The starting design is an 87-residue helical minibinder directed at a siphovirus Gp157 family protein from Acetobacteraceae. All structures and binding effects described here come from computation, and none has been measured.

Target sequence: MDILATINKVYAEQLKDDLTRFTSHLLAARVPGANVDAEAIELIEAMEAVEKSMKAARGMLKNAVEADMQENGILGFESENYEASLSRKPRQPIITDDAKLRADHPELFEPQPDKLNRSALTKALKSGAQINGATLSNGGGMSLVIRGKKGIAA

Starting binder sequence: NNNKKIREMVKNLQEKIEKAGEEIYEENGTDGLKEKLLAKAEELFDEMLRDNGLDGISEKQRQEMLDNVKQLAILTVIDIKIKAQEQ

Folding the sequences together gives this model.
Amino acid sequence: MDILATINKVYAEQLKDDLTRFTSHLLAARVPGANVDAEAIELIEAMEAVEKSMKAARGMLKNAVEADMQENGILGFESENYEASLSRKPRQPIITDDAKLRADHPELFEPQPDKLNRSALTKALKSGAQINGATLSNGGGMSLVIRGKKGIAA
Amino acid sequence: NNNKKIREMVKNLQEKIEKAGEEIYEENGTDGLKEKLLAKAEELFDEMLRDNGLDGISEKQRQEMLDNVKQLAILTVIDIKIKAQEQ
Repeated sequence: MDILATINKVYAEQLKDDLTRFTSHLLAARVPGANVDAEAIELIEAMEAVEKSMKAARGMLKNAVEADMQENGILGFESENYEASLSRKPRQPIITDDAKLRADHPELFEPQPDKLNRSALTKALKSGAQINGATLSNGGGMSLVIRGKKGIAA
Repeated sequence: NNNKKIREMVKNLQEKIEKAGEEIYEENGTDGLKEKLLAKAEELFDEMLRDNGLDGISEKQRQEMLDNVKQLAILTVIDIKIKAQEQ
């Protein structure tokens, strides 16, 4: 019952309210005379909420199945479309002394390409510095910003 | 404004569906709950259309909206069945 209880908990705590909110805004957008632009903003936010809730729900259920398999000594089983299995995680290196590793085994390190510090460049250009090879644009295009209205949170 | 009215209309329908689901459960338990709530949700939806002067929409538009209404009903059925199992 731990797995079924987890499925029920995932729906009740993670998914129901967000799916209800998404579906309600989808319905509202389809009512004749709706301000579809306003409902699209609500749908964008509702979709993000569903995405986050679904990710959390999937993680909770995956962890519960893994724990149940480990507790009961189940190494694998099948569902309609998938096979599930426990496998031992590969052994991973543990770095105990980075400075010594670097000093004694430089052959294990790879140089990285230079990375332009774009924040520093932008700051210098905005302060009026003349920098050969760079300039400020005339301005970027407009971008959509969505923010929650104040006064909604308790 | 028109958007506020639409949001209230949809919220009222959602609440009526949830209440109807609870009433059906109180009378019948989970037996036939899905089928009975889907039928009741369509009745409530058609009533909402009439009450708001929307009963003249095309059948295509009505079906698209009804799909969402049925989705709300299914979410309610799932919630009720979960609560019934916890008792």

Binder helices 1 and 3 lie against a helical stretch of the target and the loop that follows it. On helix 1, I6 and V10 cover the region around target A28, while N2 and N3 hydrogen bond to the backbone of the target loop. Binder loop residues L54 and I57 rest on target P32. Along helix 3, M65, N68 and V69 surround target L27, L72 and L75 meet target T20, and D79 forms a salt bridge with target K16. Each variant is compared with its parent, the best design so far. Residues belong to the binder unless marked as the target's.

The first variant combines I6L, M9E and E64W, and its predicted affinity is much lower. No reliable binding pose emerges. In the parent, I6 fits against target A28, V31 and A34, M9 grazes target V31, and E64 contacts target R30. Reshaping I6 or placing a charge beside this nonpolar patch could be responsible, as could the bulky tryptophan.

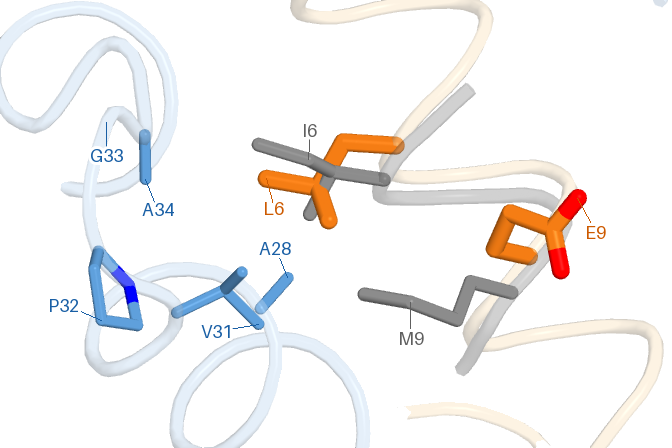
Binder I6L and M9E near target A28, V31 and A34, with old side chains in gray, new ones in orange and target residues in blue. Dashes in these pictures mark polar contacts in a single prediction; only those that persist from model to model count as bonds in the text.

With V10D, Q14S and Q61A, the design comes out far behind in the prediction, and its placement is uncertain. V10 normally sits on target S24, L27 and A28, where a buried carboxylate would probably be costly. The other mutations remove the side chains that hydrogen bond to target S24 and to the backbone of target R30.

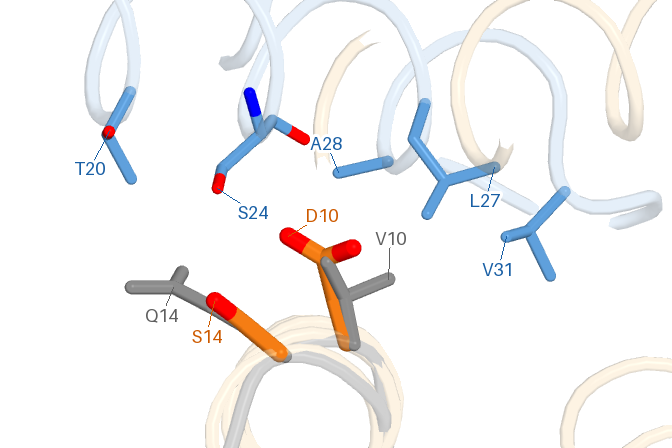
Binder V10D and Q14S with target T20, S24, L27 and A28.

The variant carrying R7K, N68E and L72F is far inferior by the score. E68 gains a salt bridge with target R30, but F72 touches only target T20, whereas leucine also reached target T23. K7 has no steady partner, and the hydrogen bond between the L75 backbone and target Y11 disappears. The aromatic ring may fit poorly enough to disturb the seating of helix 3.

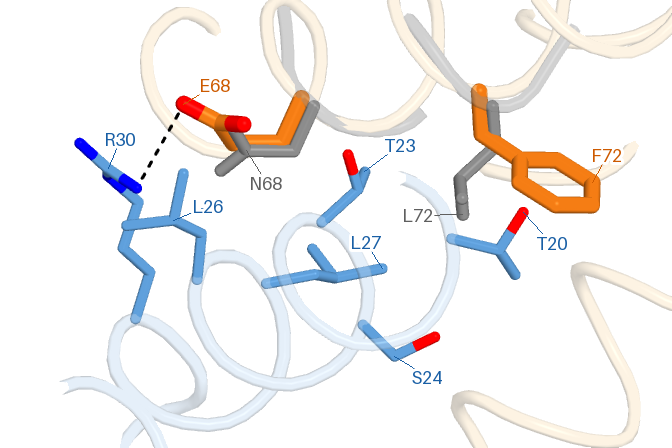
Binder N68E and L72F with target T20, T23, L26, L27 and R30.

For L54M, V69K and L72V, the predicted effect is strongly negative. The complex cannot be modelled with confidence. Lysine puts a charge where V69 met target L27, and valine shortens the reach toward target T20 and T23. Either could weaken the nonpolar contact, though the change beside target P32 at position 54 cannot be excluded.

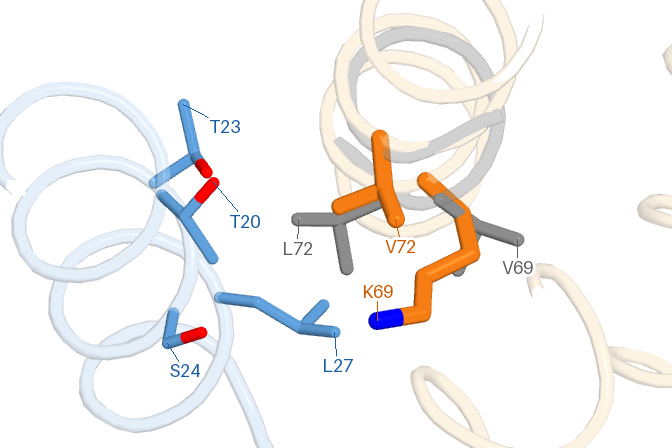
Binder L72V and V69K with target T20, T23 and L27.

Predicted affinity decreases sharply with M65F and L72R, and no dependable pose is found. The flexible M65 of the parent lies among target L27, R30 and V31, a space that may not accept a rigid ring. Arginine at 72 also brings charge to a site that leucine filled.

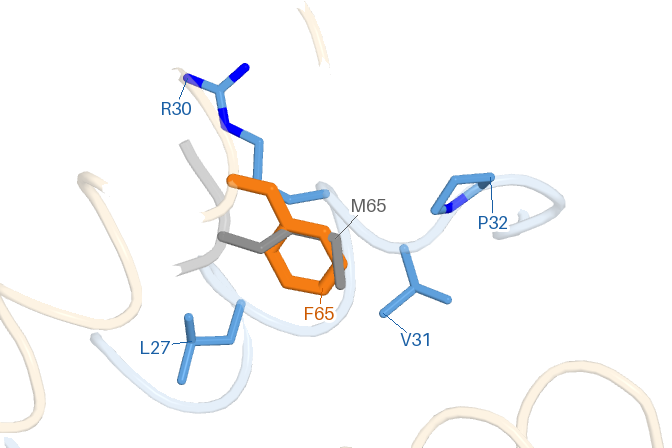
Binder M65F with target L27, R30, V31 and P32.

Pairing V10M with L75R leaves the design well behind in the prediction, without a settled binding mode. Methionine may be too long for the site beside target L27 and A28. Arginine replaces a leucine that covered target Y11, L19 and T20, and it brings a positive charge near target K16.

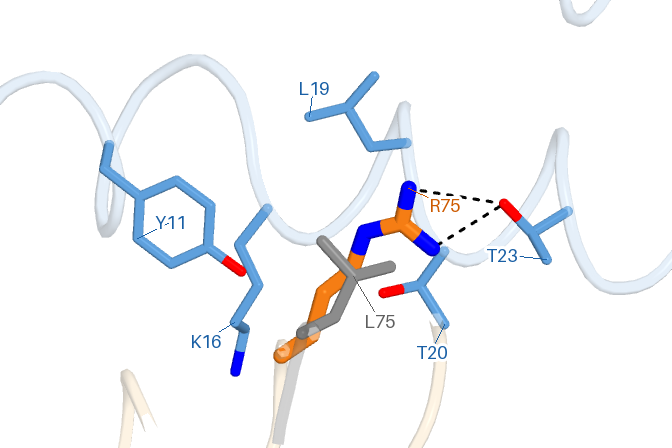
Binder L75R with target Y11, K16, L19 and T20.

D55G with N68S gives a much lower predicted affinity. S68 keeps the hydrogen bond to target R30 and the contact with target L27 but no longer reaches target L26. Q14 and L72 lose target T20, and Q61 loses its bond to the target backbone. Position 55 has no steady target contact in either form, although glycine could loosen the binder loop.

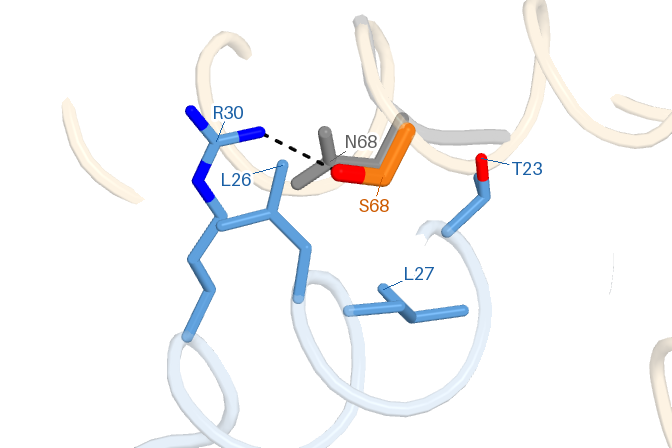
Binder N68S with target L26, L27 and R30.

When I6L is combined with M65W, the predicted effect is again strongly negative. The model offers no trustworthy arrangement of the two chains. Both parent residues touch target V31, so a differently branched side chain on one side and a large indole on the other may spoil a close fit.

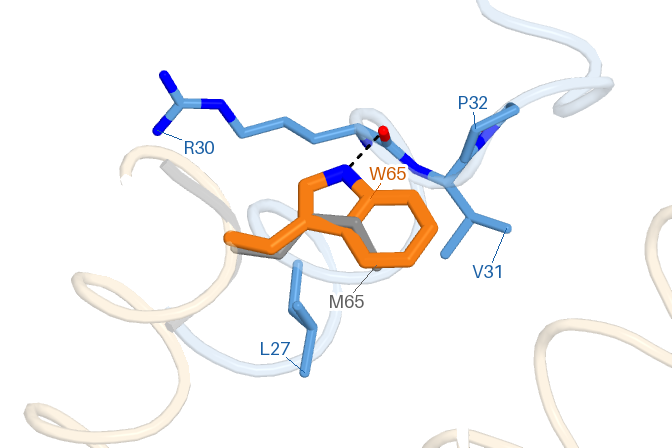
Binder M65W with target L27, R30, V31 and P32.

E8K, N12D and V69A together leave predicted affinity essentially unchanged, and the parent is retained. Positions 8 and 12 make no steady target contact before or after. A69 gives up the contact with target L27, while R7 gains a salt bridge to target E39. The valine contact thus seems dispensable, unless the new ion pair offsets its loss.

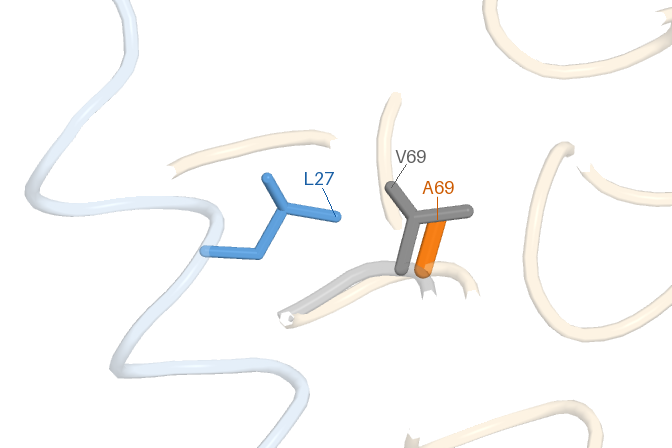
Binder V69A with target L27.

N3G with R7Y comes out ahead in the prediction and becomes the parent. R7 only brushed target H25 and E39, whereas Y7 lies against target S24 and H25. I6 also gains contact with target G33. G3 forfeits the hydrogen bond to the target N35 backbone, and Q14 loses its bond to target S24. The added aromatic packing is the likelier source of the gain, though the two mutations are not separated.

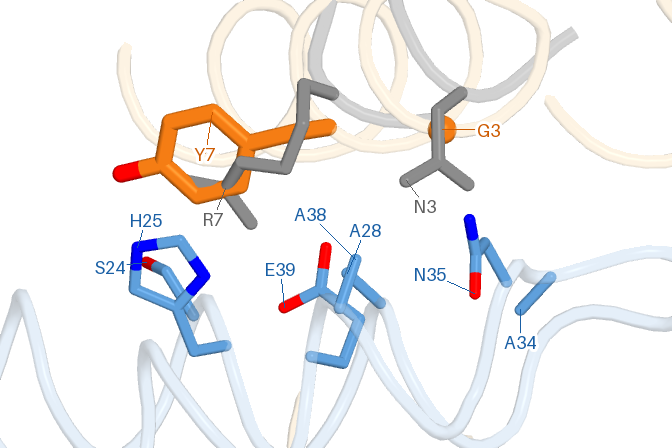
Binder R7Y and N3G with target S24, H25, N35 and E39.

Adding I74K and L75Y produces a variant about equal by the score, and neither mutation is kept. Y75 retains the backbone hydrogen bond to target Y11 and contacts with target L19 and T20. It exchanges packing on target Y11 for packing and a hydrogen bond at target T23, which Q71 now touches too. Position 74 stays out of steady contact.

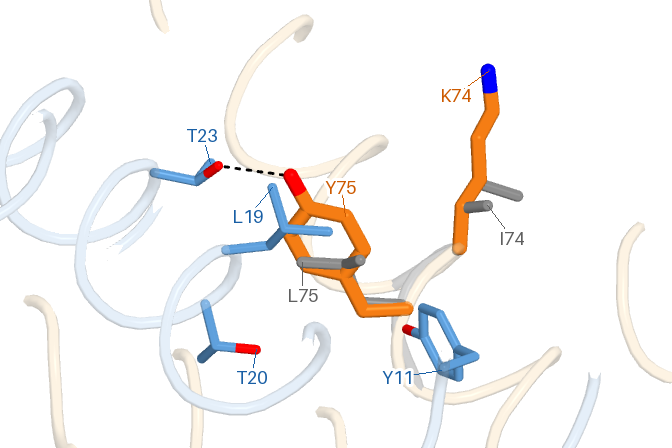
Binder L75Y and I74K with target Y11, L19, T20 and T23.

Predicted affinity is far lower for N68I with L75R. I68 packs against target L26, L27 and R30 but cannot hydrogen bond through its side chain. R75 keeps target L19 and bonds to target T23, yet loses target Y11 and T20. L72 also leaves target T20, and a salt bridge from E18 to target K16 breaks. New polar contacts from Q14 and E64 apparently do not compensate.

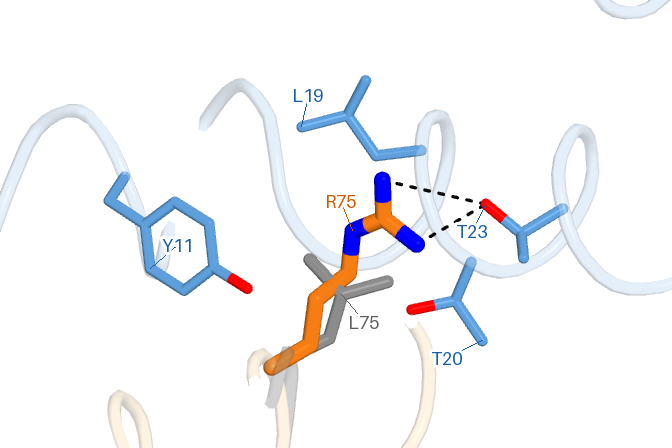
Binder L75R with target Y11, L19, T20 and T23.

With G3N, Q14N and L75Y, predicted affinity increases, and all three are carried into the new parent. N3 restores the hydrogen bond to the target N35 backbone. Y75 again packs on and bonds to target T23, with Q71 alongside. The shorter N14 only skims target T20, and I6 loses target G33. Because L75Y was neutral in combination with I74K, the gain cannot be assigned to tyrosine alone, and the recovered N3 bond may contribute.

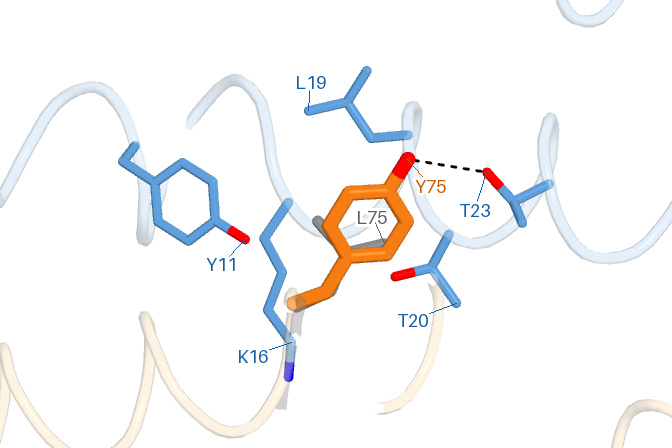
Binder L75Y with target Y11, L19, T20 and T23.

The combination of Q61E, M65R and D79W is markedly inferior by the score. E61 loses the bond to the target R30 backbone. R65 makes such a bond, but it abandons target V31 and places its charge close to that of target R30. W79 still touches target K16 without the salt bridge. These electrostatic costs probably outweigh the new bonds between E64 and target R30.

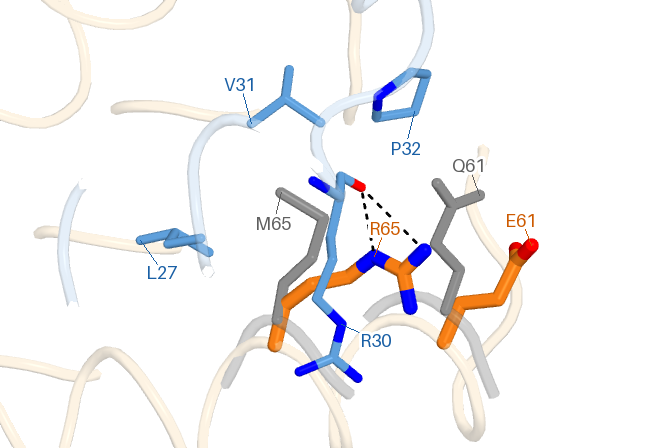
Binder M65R and Q61E with target L27, R30 and V31.

For I6Y, Y7H and Q71N, predicted affinity decreases steeply. Y6 bonds to the target P32 backbone but leaves target A28. H7 hydrogen bonds to target H25 and E39 while losing target S24, and N71 hardly reaches target T23. Contacts from N2 to target G33, M9 to target V31 and Y75 packing on target T23 also go. The new hydrogen bonds seem a poor exchange for close packing.

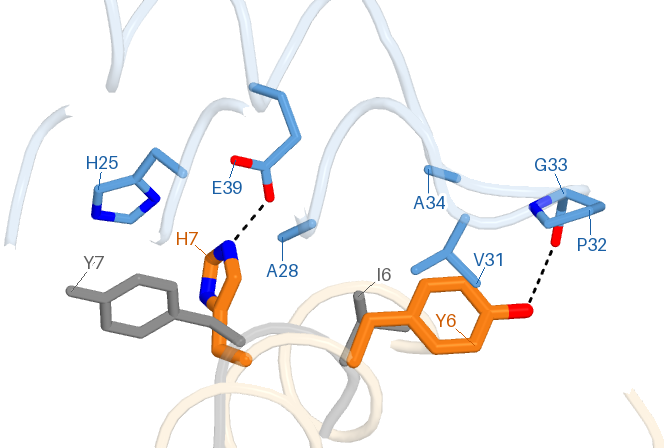
Binder I6Y and Y7H with target H25, A28, V31, P32 and E39.

A variant with Y7K, N68L and I82V comes out behind in the prediction. K7 makes none of the tyrosine's contacts, and V82 keeps target N8 but loses target Y11. L68 packs on target T23, L26 and L27 without bonding to target R30, which instead pairs with E64. Any of these losses could account for the decline.

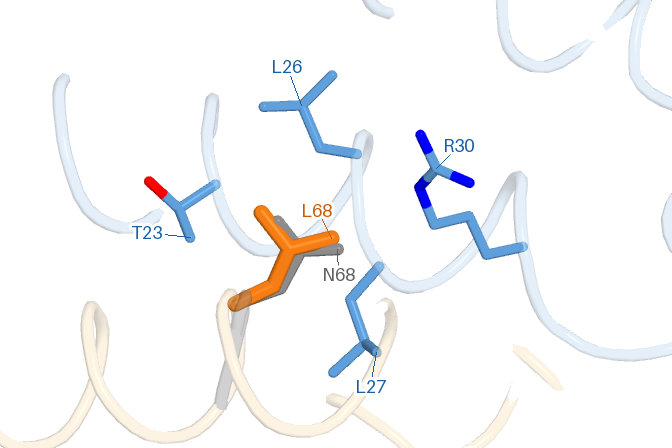
Binder N68L with target T23, L26, L27 and R30.

The predicted effect of E18L with Y75R is large and negative. L18 cannot form the salt bridge with target K16. R75 hydrogen bonds to target T23 and the target L19 backbone, but loses the bond to target Y11 and packing on target T20 and T23. As in the earlier variants containing it, arginine appears a poor substitute for an uncharged side chain here.

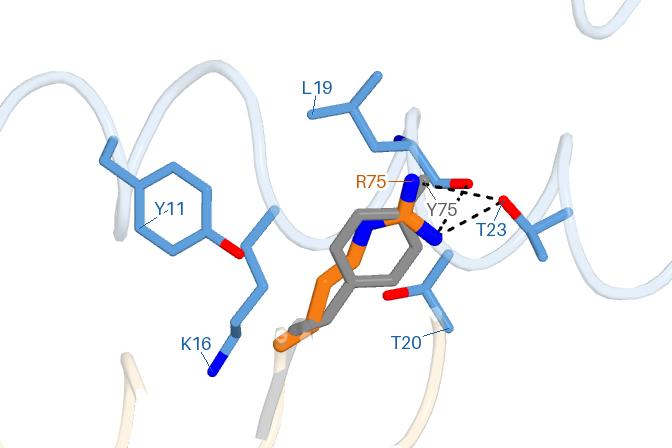
Binder Y75R with target Y11, L19, T20 and T23.

Y7S, V10L and D79L give a far lower predicted affinity, with no credible pose to inspect. Serine removes the ring that lay on target S24 and H25, leucine may crowd the valine site by target A28, and L79 has no charge to offer target K16. Their separate contributions are unresolved.

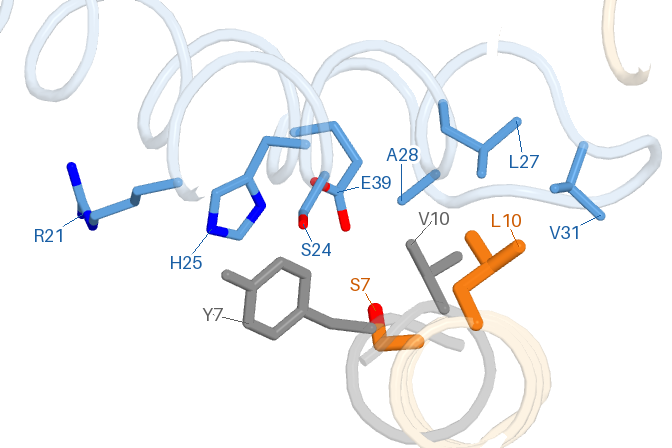
Binder V10L and Y7S with target S24, H25, L27 and A28.

The best design overall is the parent produced by G3N, Q14N and L75Y. It differs from the start by R7Y, Q14N and L75Y, is far superior to it by the score, and has a confidently modelled interface.

Final binder sequence: NNNKKIYEMVKNLNEKIEKAGEEIYEENGTDGLKEKLLAKAEELFDEMLRDNGLDGISEKQRQEMLDNVKQLAIYTVIDIKIKAQEQ

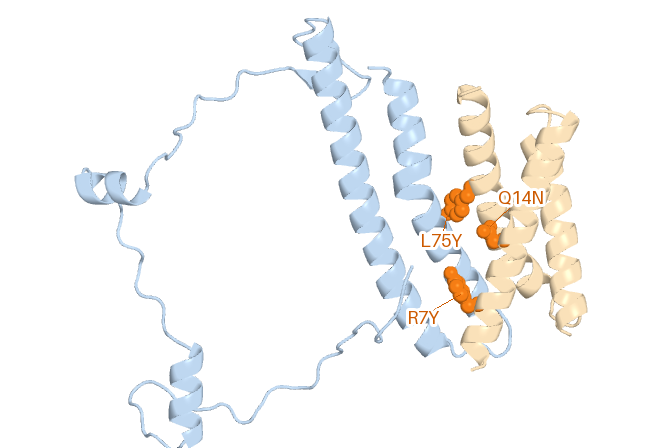
The final complex, with the target in pale blue, the binder in pale orange and side chains that differ from the start as orange spheres.

The predictions favor a closely fitted nonpolar center with polar contacts around it, although every variant changes several positions and single-residue preferences remain inferences. The patch formed by target L27, A28 and V31 is best served by compact I6 and V10 and flexible M65, and target T20 and T23 by L72. Tyrosine at 7 suits target S24 and H25. Leucine or tyrosine at 75 covers target L19 and T20, while I78 and I82 cover target Y11.

Among polar contacts, the predictions favor N68, which both packs on target L26 and L27 and bonds to target R30. They also favor N2, N3 and Q61 against the target backbone, and acidic E18 and D79 facing target K16. They disfavor larger side chains at 6, 10 and 65, charges in the nonpolar center, arginine at 75, and added hydrogen bonds or salt bridges that come at the expense of packing.